Biochemist: The target is DNA polymerase III subunit chi from Endozoicomonas, with this sequence: MSRVTFYLLQQQSAQAVKQFACRLTDKAWRNGMPVHIHTDNDIQCETLDRLLWEWREDSFLPHQIITSKTSGAPVTLGIEKPESLHDNTLLINLSSRIPDFYKHFVRTCEIVDQSPGPVEVLRDKFRAYIADGIQPETHRIQIAG

The starting minibinder is: QDYEAEFEALYRRLQRRPGGRPLDPDDPDFRELARLLKNPRVRRAFYETDPEAFDRYGDAFPAVIRQ

Predicted starting complex, target first:
């Protein structure tokens, strides 16, 4: 059964969302979980790809943007359904929509800041997951410093 | 300074080594590679050039960089 987790950041910052996505990816990878990051468009995807190298001075997190082909990287990013995945892959969804392939992942992570638009999208997504038979988990994230 | 060009030149030299030996941490070329890898664009270039080598040495370089 696929699981869904909402991470509610306690600030209004799209940059904080991206930074938390990198932190979550790093934590999952260090625990042996492959990660796929789903974005709305190529610009967002390229931004995350660059940030994964830059978000920390010592980031050696292997990652690759994929388009339609399989990848051997433990972390992949894209705007479309990946062709092949490891059984325990984590989905980080940065898209405004729920990808129709989300159930193929062991867990889907939704990251939301307190901006009004994202909060409305959060509410729509939460209802959609419930309608799809999923009871999402929710975690409030305190921003340090 | 064009650290990506320095990486490419260094890595091409390393690939010409006879026997295909892994880098020795005491090798001056390993130390120079670690210096270049402090730049995230070089880390990206290394991974794109030789992902197997990147995985093989992955634990050693972060420790050196953090010093």
């Amino acid at each position: 059964m696929s699981r869904v987790t909402f991470y509610l950041l306690q600030q209004q910052s799209a940059q904080a969302v991206k930074q938390f996505a990198c932190r979550l990816t790093d934590k999952a990878w260090r625990n042996g979980m492959p990660v796929h990051i789903h974005t709305d468009n190529d610009i967002q995807c390229e931004t995350l790809d660059r940030l994964l190298w830059e978000w920390r001075e010592d980031s050696f997190l292997p990652h690759q943007i994929i388009t339609s082909k399989t990848s051997g990287a433990p972390v992949t990013l894209g705007i479309e359904k990946p062709e092949s995945l490891h059984d325990n892959t984590l989905l980080i969804n940065l898209s405004s929509r729920i990808p129709d392939f989300y159930k193929h992942f062991v867990r889907t992570c939704e990251i939301v800041d307190q901006s009004p638009g994202p909060v409305e999208v959060l509410r729509d997504k939460f209802r959609a997951y419930i309608a799809d038979g999923i009871q999402p988990e929710t975690h409030r994230i305190q921003i340090a410093g | 300074q064009d650290y990506e060009a320095e990486f490419e030149a260094l890595y091409r030299r390393l690939q010409r080594r006879p026997g295909g030996r892994p880098l020795d941490p005491d090798d001056p070329d390993f130390r120079e590679l670690a210096r270049l890898l402090k730049n995230p664009r070089v880390r990206r270039a290394f991974y794109e050039t030789d992902p197997e080598a990147f995985d093989r040495y992955g634990d050693a370089f972060p420790a050196v960089i953090r010093q």

Structural biologist: All the structures and binding effects here are computed, and none has been measured.

Biochemist: The first edit is L to D at position 37, in the binder's second helix, where leucine rests against the target's F60. Does it improve affinity?

Structural biologist: No, predicted affinity drops, and the variant has no reliable placement on the target. A charged carboxylate is probably a poor substitute for leucine beside an aromatic ring. L37 stays.

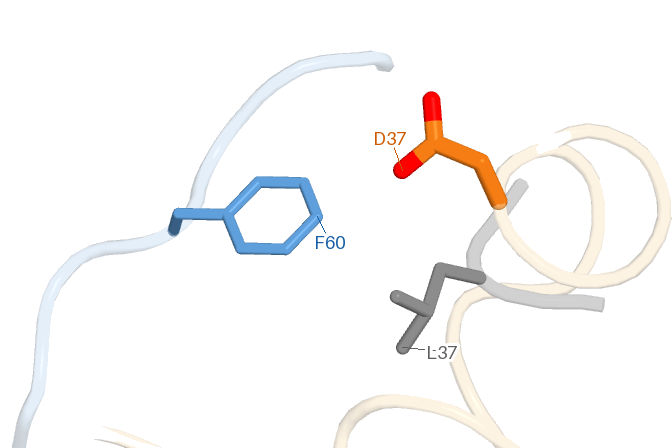
L to D at binder position 37 is overlaid on the earlier pose near target F60, with the old side chain gray, the new one orange and the target blue. Here and below, any dashes link polar atoms that lie close in one sampled model; the text counts only contacts that most of the models share.

Biochemist: In the binder's third helix, F46 makes no consistent target contact. In which direction does F to W at position 46 push binding?

Structural biologist: Sharply upward, in the predictions. Tryptophan reaches the target's F60, presumably because its larger ring spans a gap that phenylalanine cannot. Binder R43 also gains contacts with target R56 and E57, and binder Y47 with target Q64. This becomes the best design so far.

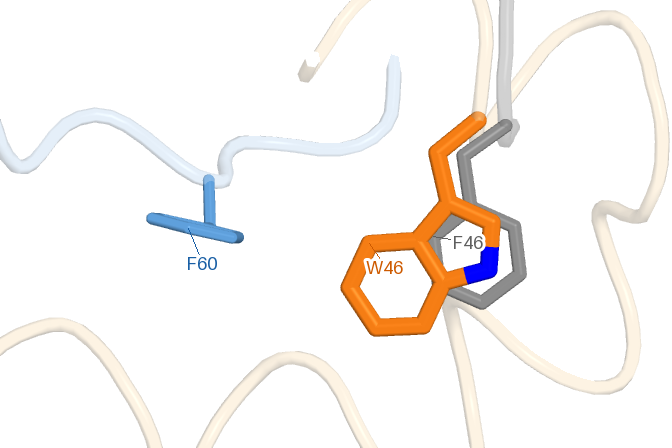
F to W at binder position 46 is shown with target F60.

Biochemist: Next door, binder Y47 lies against the target's W53, P62 and Q64. Does Y to H at position 47 compromise recognition?

Structural biologist: Yes, predicted recognition suffers badly, with no convincing bound arrangement. The smaller, more polar histidine probably covers the target's tryptophan and proline less well. Y47 is kept.

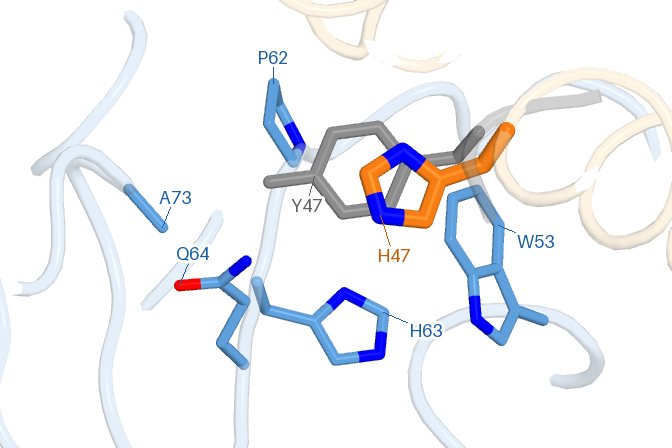
Y to H at binder position 47 is overlaid on the earlier pose beside target W53, P62 and Q64.

Biochemist: Binder R43, in the third helix, hydrogen-bonds to the target backbone at W53, R56, E57 and S59 and leans on F60. In the fourth helix, binder P62 touches target F60, and R66 forms a salt bridge with target D58. How do R to A at position 43, P to M at position 62 and R to K at position 66 look together?

Structural biologist: Very poor; modelled binding deteriorates steeply and the docking is uncertain. Alanine's side chain cannot make those hydrogen bonds, which makes it a suspect, but the edits are not separated. None is kept.

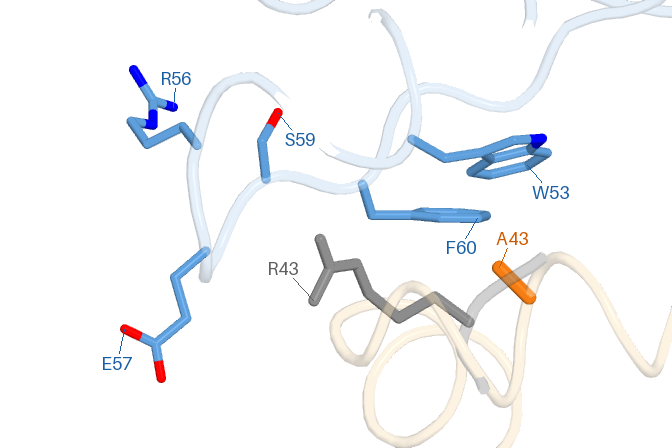
R to A at binder position 43 is shown with target W53, R56, E57, S59 and F60.

Biochemist: Would R to N at position 43 alone, changing that same backbone-binding arginine, outcompete the best design so far?

Structural biologist: No, it would be expected to lose heavily, and it finds no dependable pose. Asparagine can donate hydrogen bonds, but it probably lacks the reach and positive charge that suit the backbone carbonyls here.

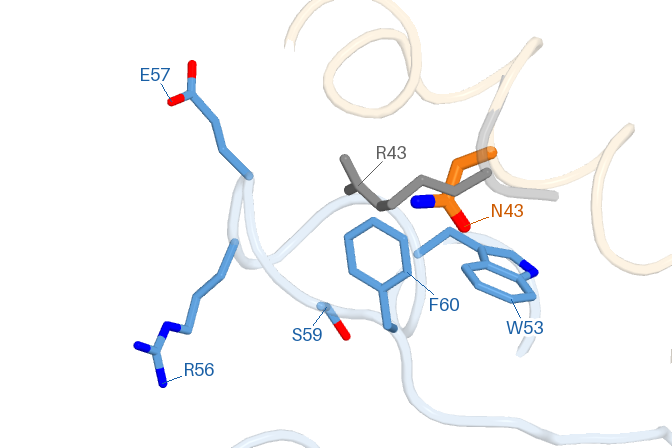
R to N at binder position 43 is overlaid on the earlier pose near target W53, R56, E57, S59 and F60.

Biochemist: Take L to I at position 37, which touches target F60, with Y to L at position 47, which touches target W53, P62 and Q64. Does affinity improve?

Structural biologist: No, computed affinity falls a long way, leaving the pose in doubt. Both replacements are hydrophobic, so shape may matter, especially the flat ring at 47, though either edit could be responsible. Both are dropped.

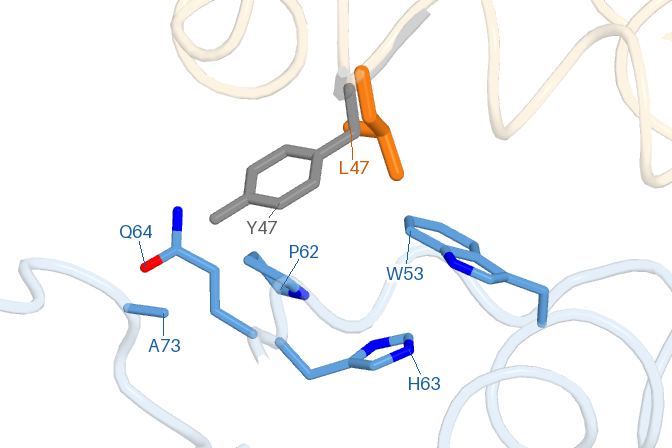
Y to L at binder position 47 is overlaid on the earlier pose beside target W53, P62 and Q64.

Biochemist: Binder R66 pairs with target D58 but also sits near the positively charged target R30. Which way does R to A at position 66 push binding?

Structural biologist: Nowhere much; predicted binding stays about level. Alanine only grazes D58. Losing the salt bridge may be offset by relieving repulsion from R30. With no clear gain, R66 remains.

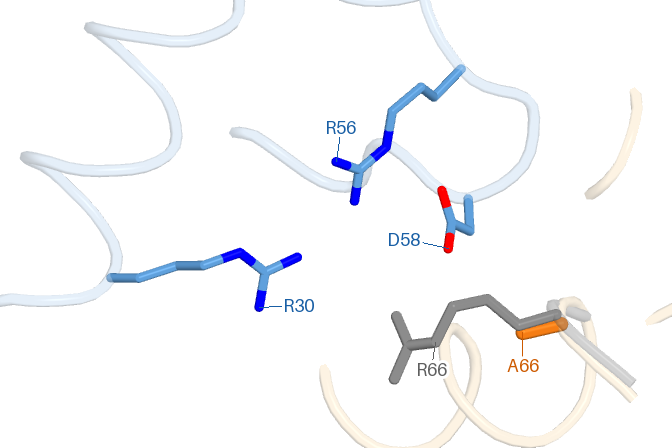
R to A at binder position 66 is shown with target R30, R56 and D58.

Biochemist: In the binder's fourth helix, F54 contacts target W53 and F60, and F61 contacts F60. Is recognition compromised by F to L at positions 54 and 61, together with Y to H at position 47?

Structural biologist: Yes, severely in the model, which cannot settle on a complex. Histidine at 47 is already very damaging alone, so this says little about the leucines. The variant is set aside.

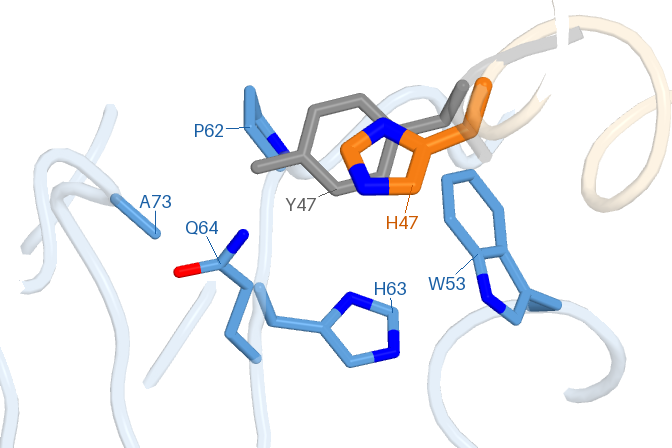
Y to H at binder position 47 is overlaid on the earlier pose near target W53, P62, H63, Q64 and A73.

Biochemist: How does R to F at position 43 look with P to W at position 62 and I to M at position 65? All the old residues touch target F60; R43 also holds the target backbone, and I65 meets target E57 and D58.

Structural biologist: Very poor, with much weaker predicted binding and no trustworthy pose. Phenylalanine has no side-chain donor for the backbone, and tryptophan might crowd the loop, but I cannot apportion the loss. None carries forward.

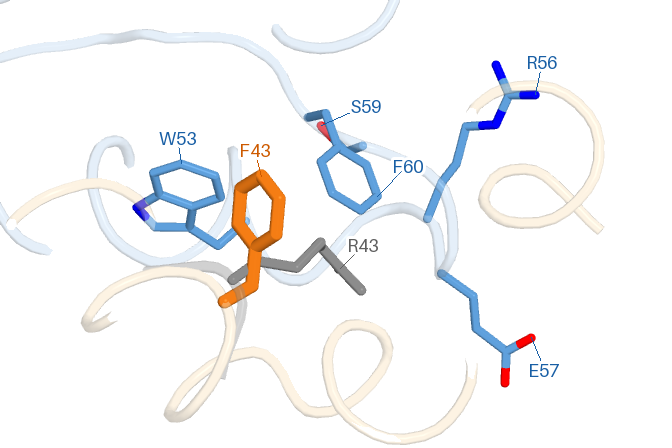
R to F at binder position 43 is overlaid on the earlier pose near target W53, R56, E57, S59 and F60.

Biochemist: Would L to D at position 37 plus Y to H at position 47, altering the contacts with target F60 and W53 respectively, outcompete the best design so far?

Structural biologist: No, it would be expected to lose by a wide margin, again without a credible pose. Each edit is unfavorable alone, and together they likely weaken packing on both target rings.

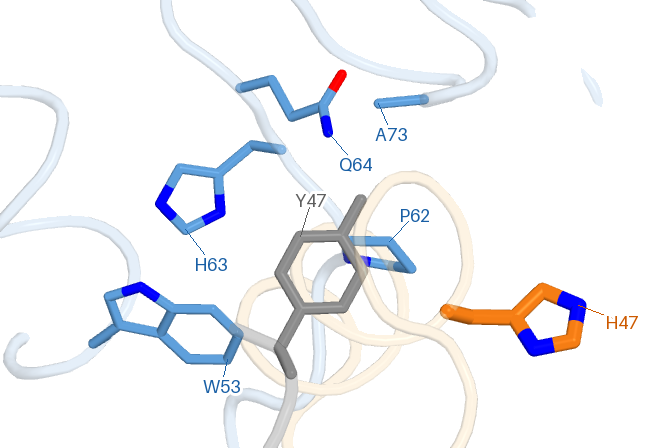
Y to H at binder position 47 is overlaid on the earlier pose with target W53, P62 and Q64.

Biochemist: Binder P40, at the start of the third helix, sits against target W53 and E54. Does P to I at position 40 improve affinity?

Structural biologist: No, predicted affinity plunges, and the binder's placement becomes unreliable. A bulky, branched side chain may not fit so close to the target's helix. P40 stays.

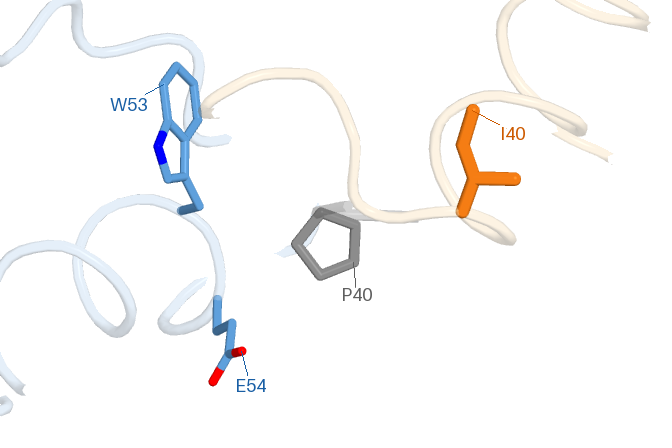
P to I at binder position 40 is overlaid on the earlier pose beside target W53 and E54.

Biochemist: Where do F to Y at position 54, G to A at position 58 and F to L at position 61 push binding? Both phenylalanines rest on target F60, F54 also meets target W53, and the glycine just brushes F60.

Structural biologist: Far downward in the model, with no well-defined complex. An added hydroxyl, an added methyl or a lost ring could each disturb the packing around F60, and this variant cannot distinguish them. It is not kept.

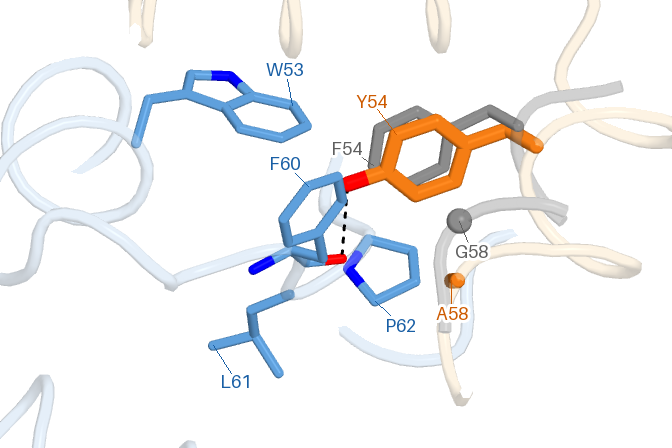
F to Y at binder position 54 and G to A at position 58 are shown with target W53, F60, L61 and P62.

Biochemist: Does R to S at position 43, where arginine bonds to the target backbone, compromise recognition?

Structural biologist: Yes, computed recognition is greatly impaired and the pose is doubtful. Like asparagine, serine is polar but short and neutral, so it probably cannot bridge those carbonyls.

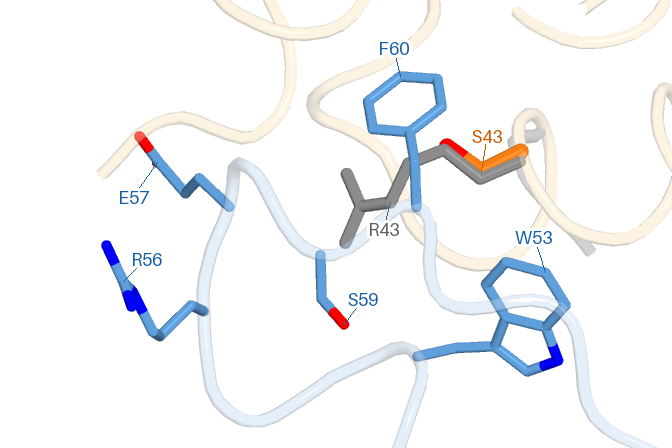
R to S at binder position 43 is overlaid on the earlier pose near target W53, R56, E57, S59 and F60.

Biochemist: How does R to A at position 35 look with W to F at position 46? Binder R35, in the second helix, has no regular target contact, while W46 touches target F60.

Structural biologist: Poor; predicted binding deteriorates. Neither new residue holds a target contact, binder R43 and I65 stop packing against target E57, and binder Y47 loses target Q64. The reversal at 46 is the likely cause, given the earlier gain from tryptophan alone. The best design so far stands.

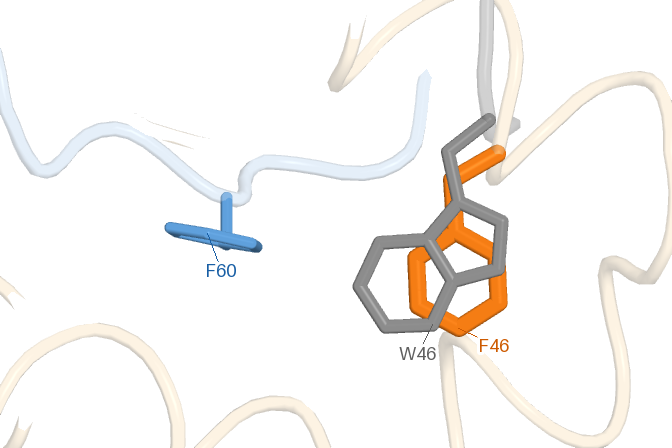
W to F at binder position 46 is shown with target F60.

Biochemist: Binder K38, in the second helix, hardly reaches target E57, and binder P62 lies against target F60. Would K to R at position 38 with P to A at position 62 outcompete the best design so far?

Structural biologist: Yes, the predictions say it would. R38 forms a salt bridge with E57 and A62 keeps the F60 contact, although binder Y47 loses target Q64. The new charge pair may help, as may alanine's preference for helices, but neither is isolated. Both edits carry forward.

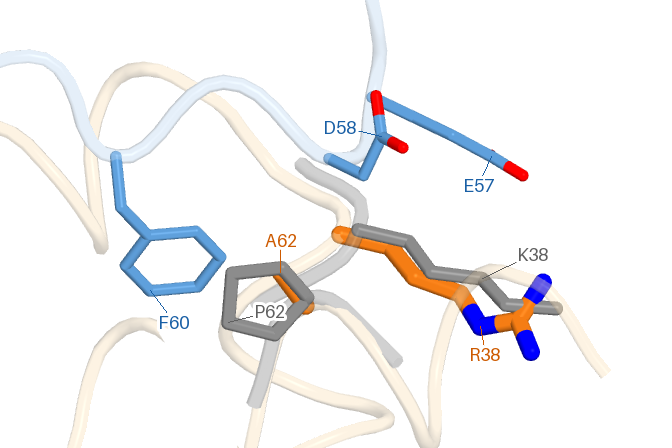
P to A at binder position 62 and K to R at position 38 are shown with target E57, D58 and F60.

Biochemist: Consider N to R at position 39, P to A at position 40 and R to K at position 43. The binder's N39 is a loop residue without steady target contact, P40 touches target W53 and E54, and R43 bonds to the target backbone. Does affinity improve?

Structural biologist: Yes, predicted affinity improves. K43 preserves the backbone hydrogen bonds and the packing on target W53 and F60, though not on E57. A40 retains proline's contacts, and R39 makes no lasting ones. Binder R38 now also packs against target E57, and A62 against target D58. Lysine seems to supply the necessary length and charge, and alanine is small enough to fit, but the contacts don't reveal which edit brings the gain. This is now the best design so far.

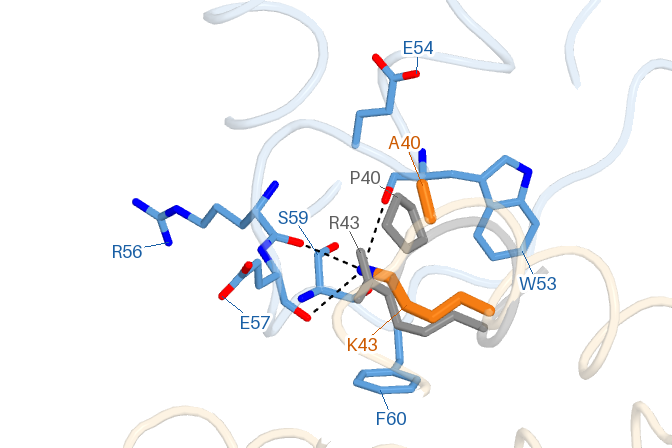
R to K at binder position 43 and P to A at position 40 are shown with target W53, E54, R56, E57, S59 and F60.

Biochemist: In which direction do K to Y at position 43 and D to Y at position 55 push binding? The lysine holds the target backbone, while binder D55, in the fourth helix, only skims target P62.

Structural biologist: Steeply downward in the predictions, with no secure pose. Losing the long, positive donor at 43 would fit the earlier pattern, though the tyrosine at 55 may contribute. Neither is kept.

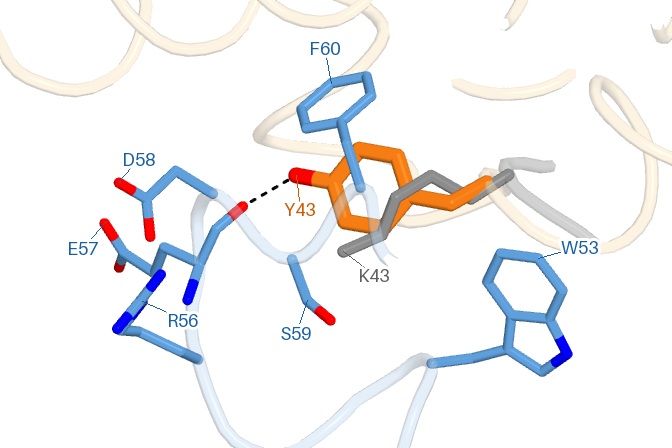
K to Y at binder position 43 is shown with target W53, R56, E57, D58, S59 and F60.

Biochemist: Which design is best overall?

Structural biologist: The one carrying R38, R39, A40, K43, W46 and A62. It has a confidently modelled interface and is predicted to bind far better than the start. Its sequence is: QDYEAEFEALYRRLQRRPGGRPLDPDDPDFRELARLLRRARVKRAWYETDPEAFDRYGDAFAAVIRQ

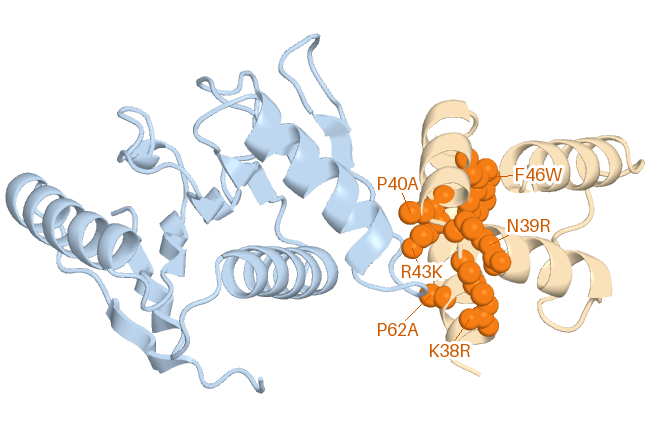
The final complex shows the target in pale blue and the binder in pale orange, with side chains that differ from the start as orange spheres.

Biochemist: What does this target want from a binder?

Structural biologist: The predictions favor hydrophobic packing around the target's W53 and F60. Binder L37, W46, F54, F61, A62 and I65 surround F60, while Y47 and F54 cover target W53 and P62. Single edits support leucine at 37, tryptophan at 46 and tyrosine at 47; evidence for the others comes only from combinations.

They also favor a long, positive side chain at binder position 43, arginine or lysine, to hydrogen-bond with the target backbone at W53, R56, E57 and S59. Position 40 suits something compact, such as proline or alanine. Salt bridges join binder R38, R44, D59 and R66 to target E57, D49, R30 and D58 respectively, although the one from R66 appears dispensable.

The changes the predictions warn against are short or aromatic residues at 43, a negative charge at 37, branched bulk at 40, and smaller replacements for the rings at 46 and 47.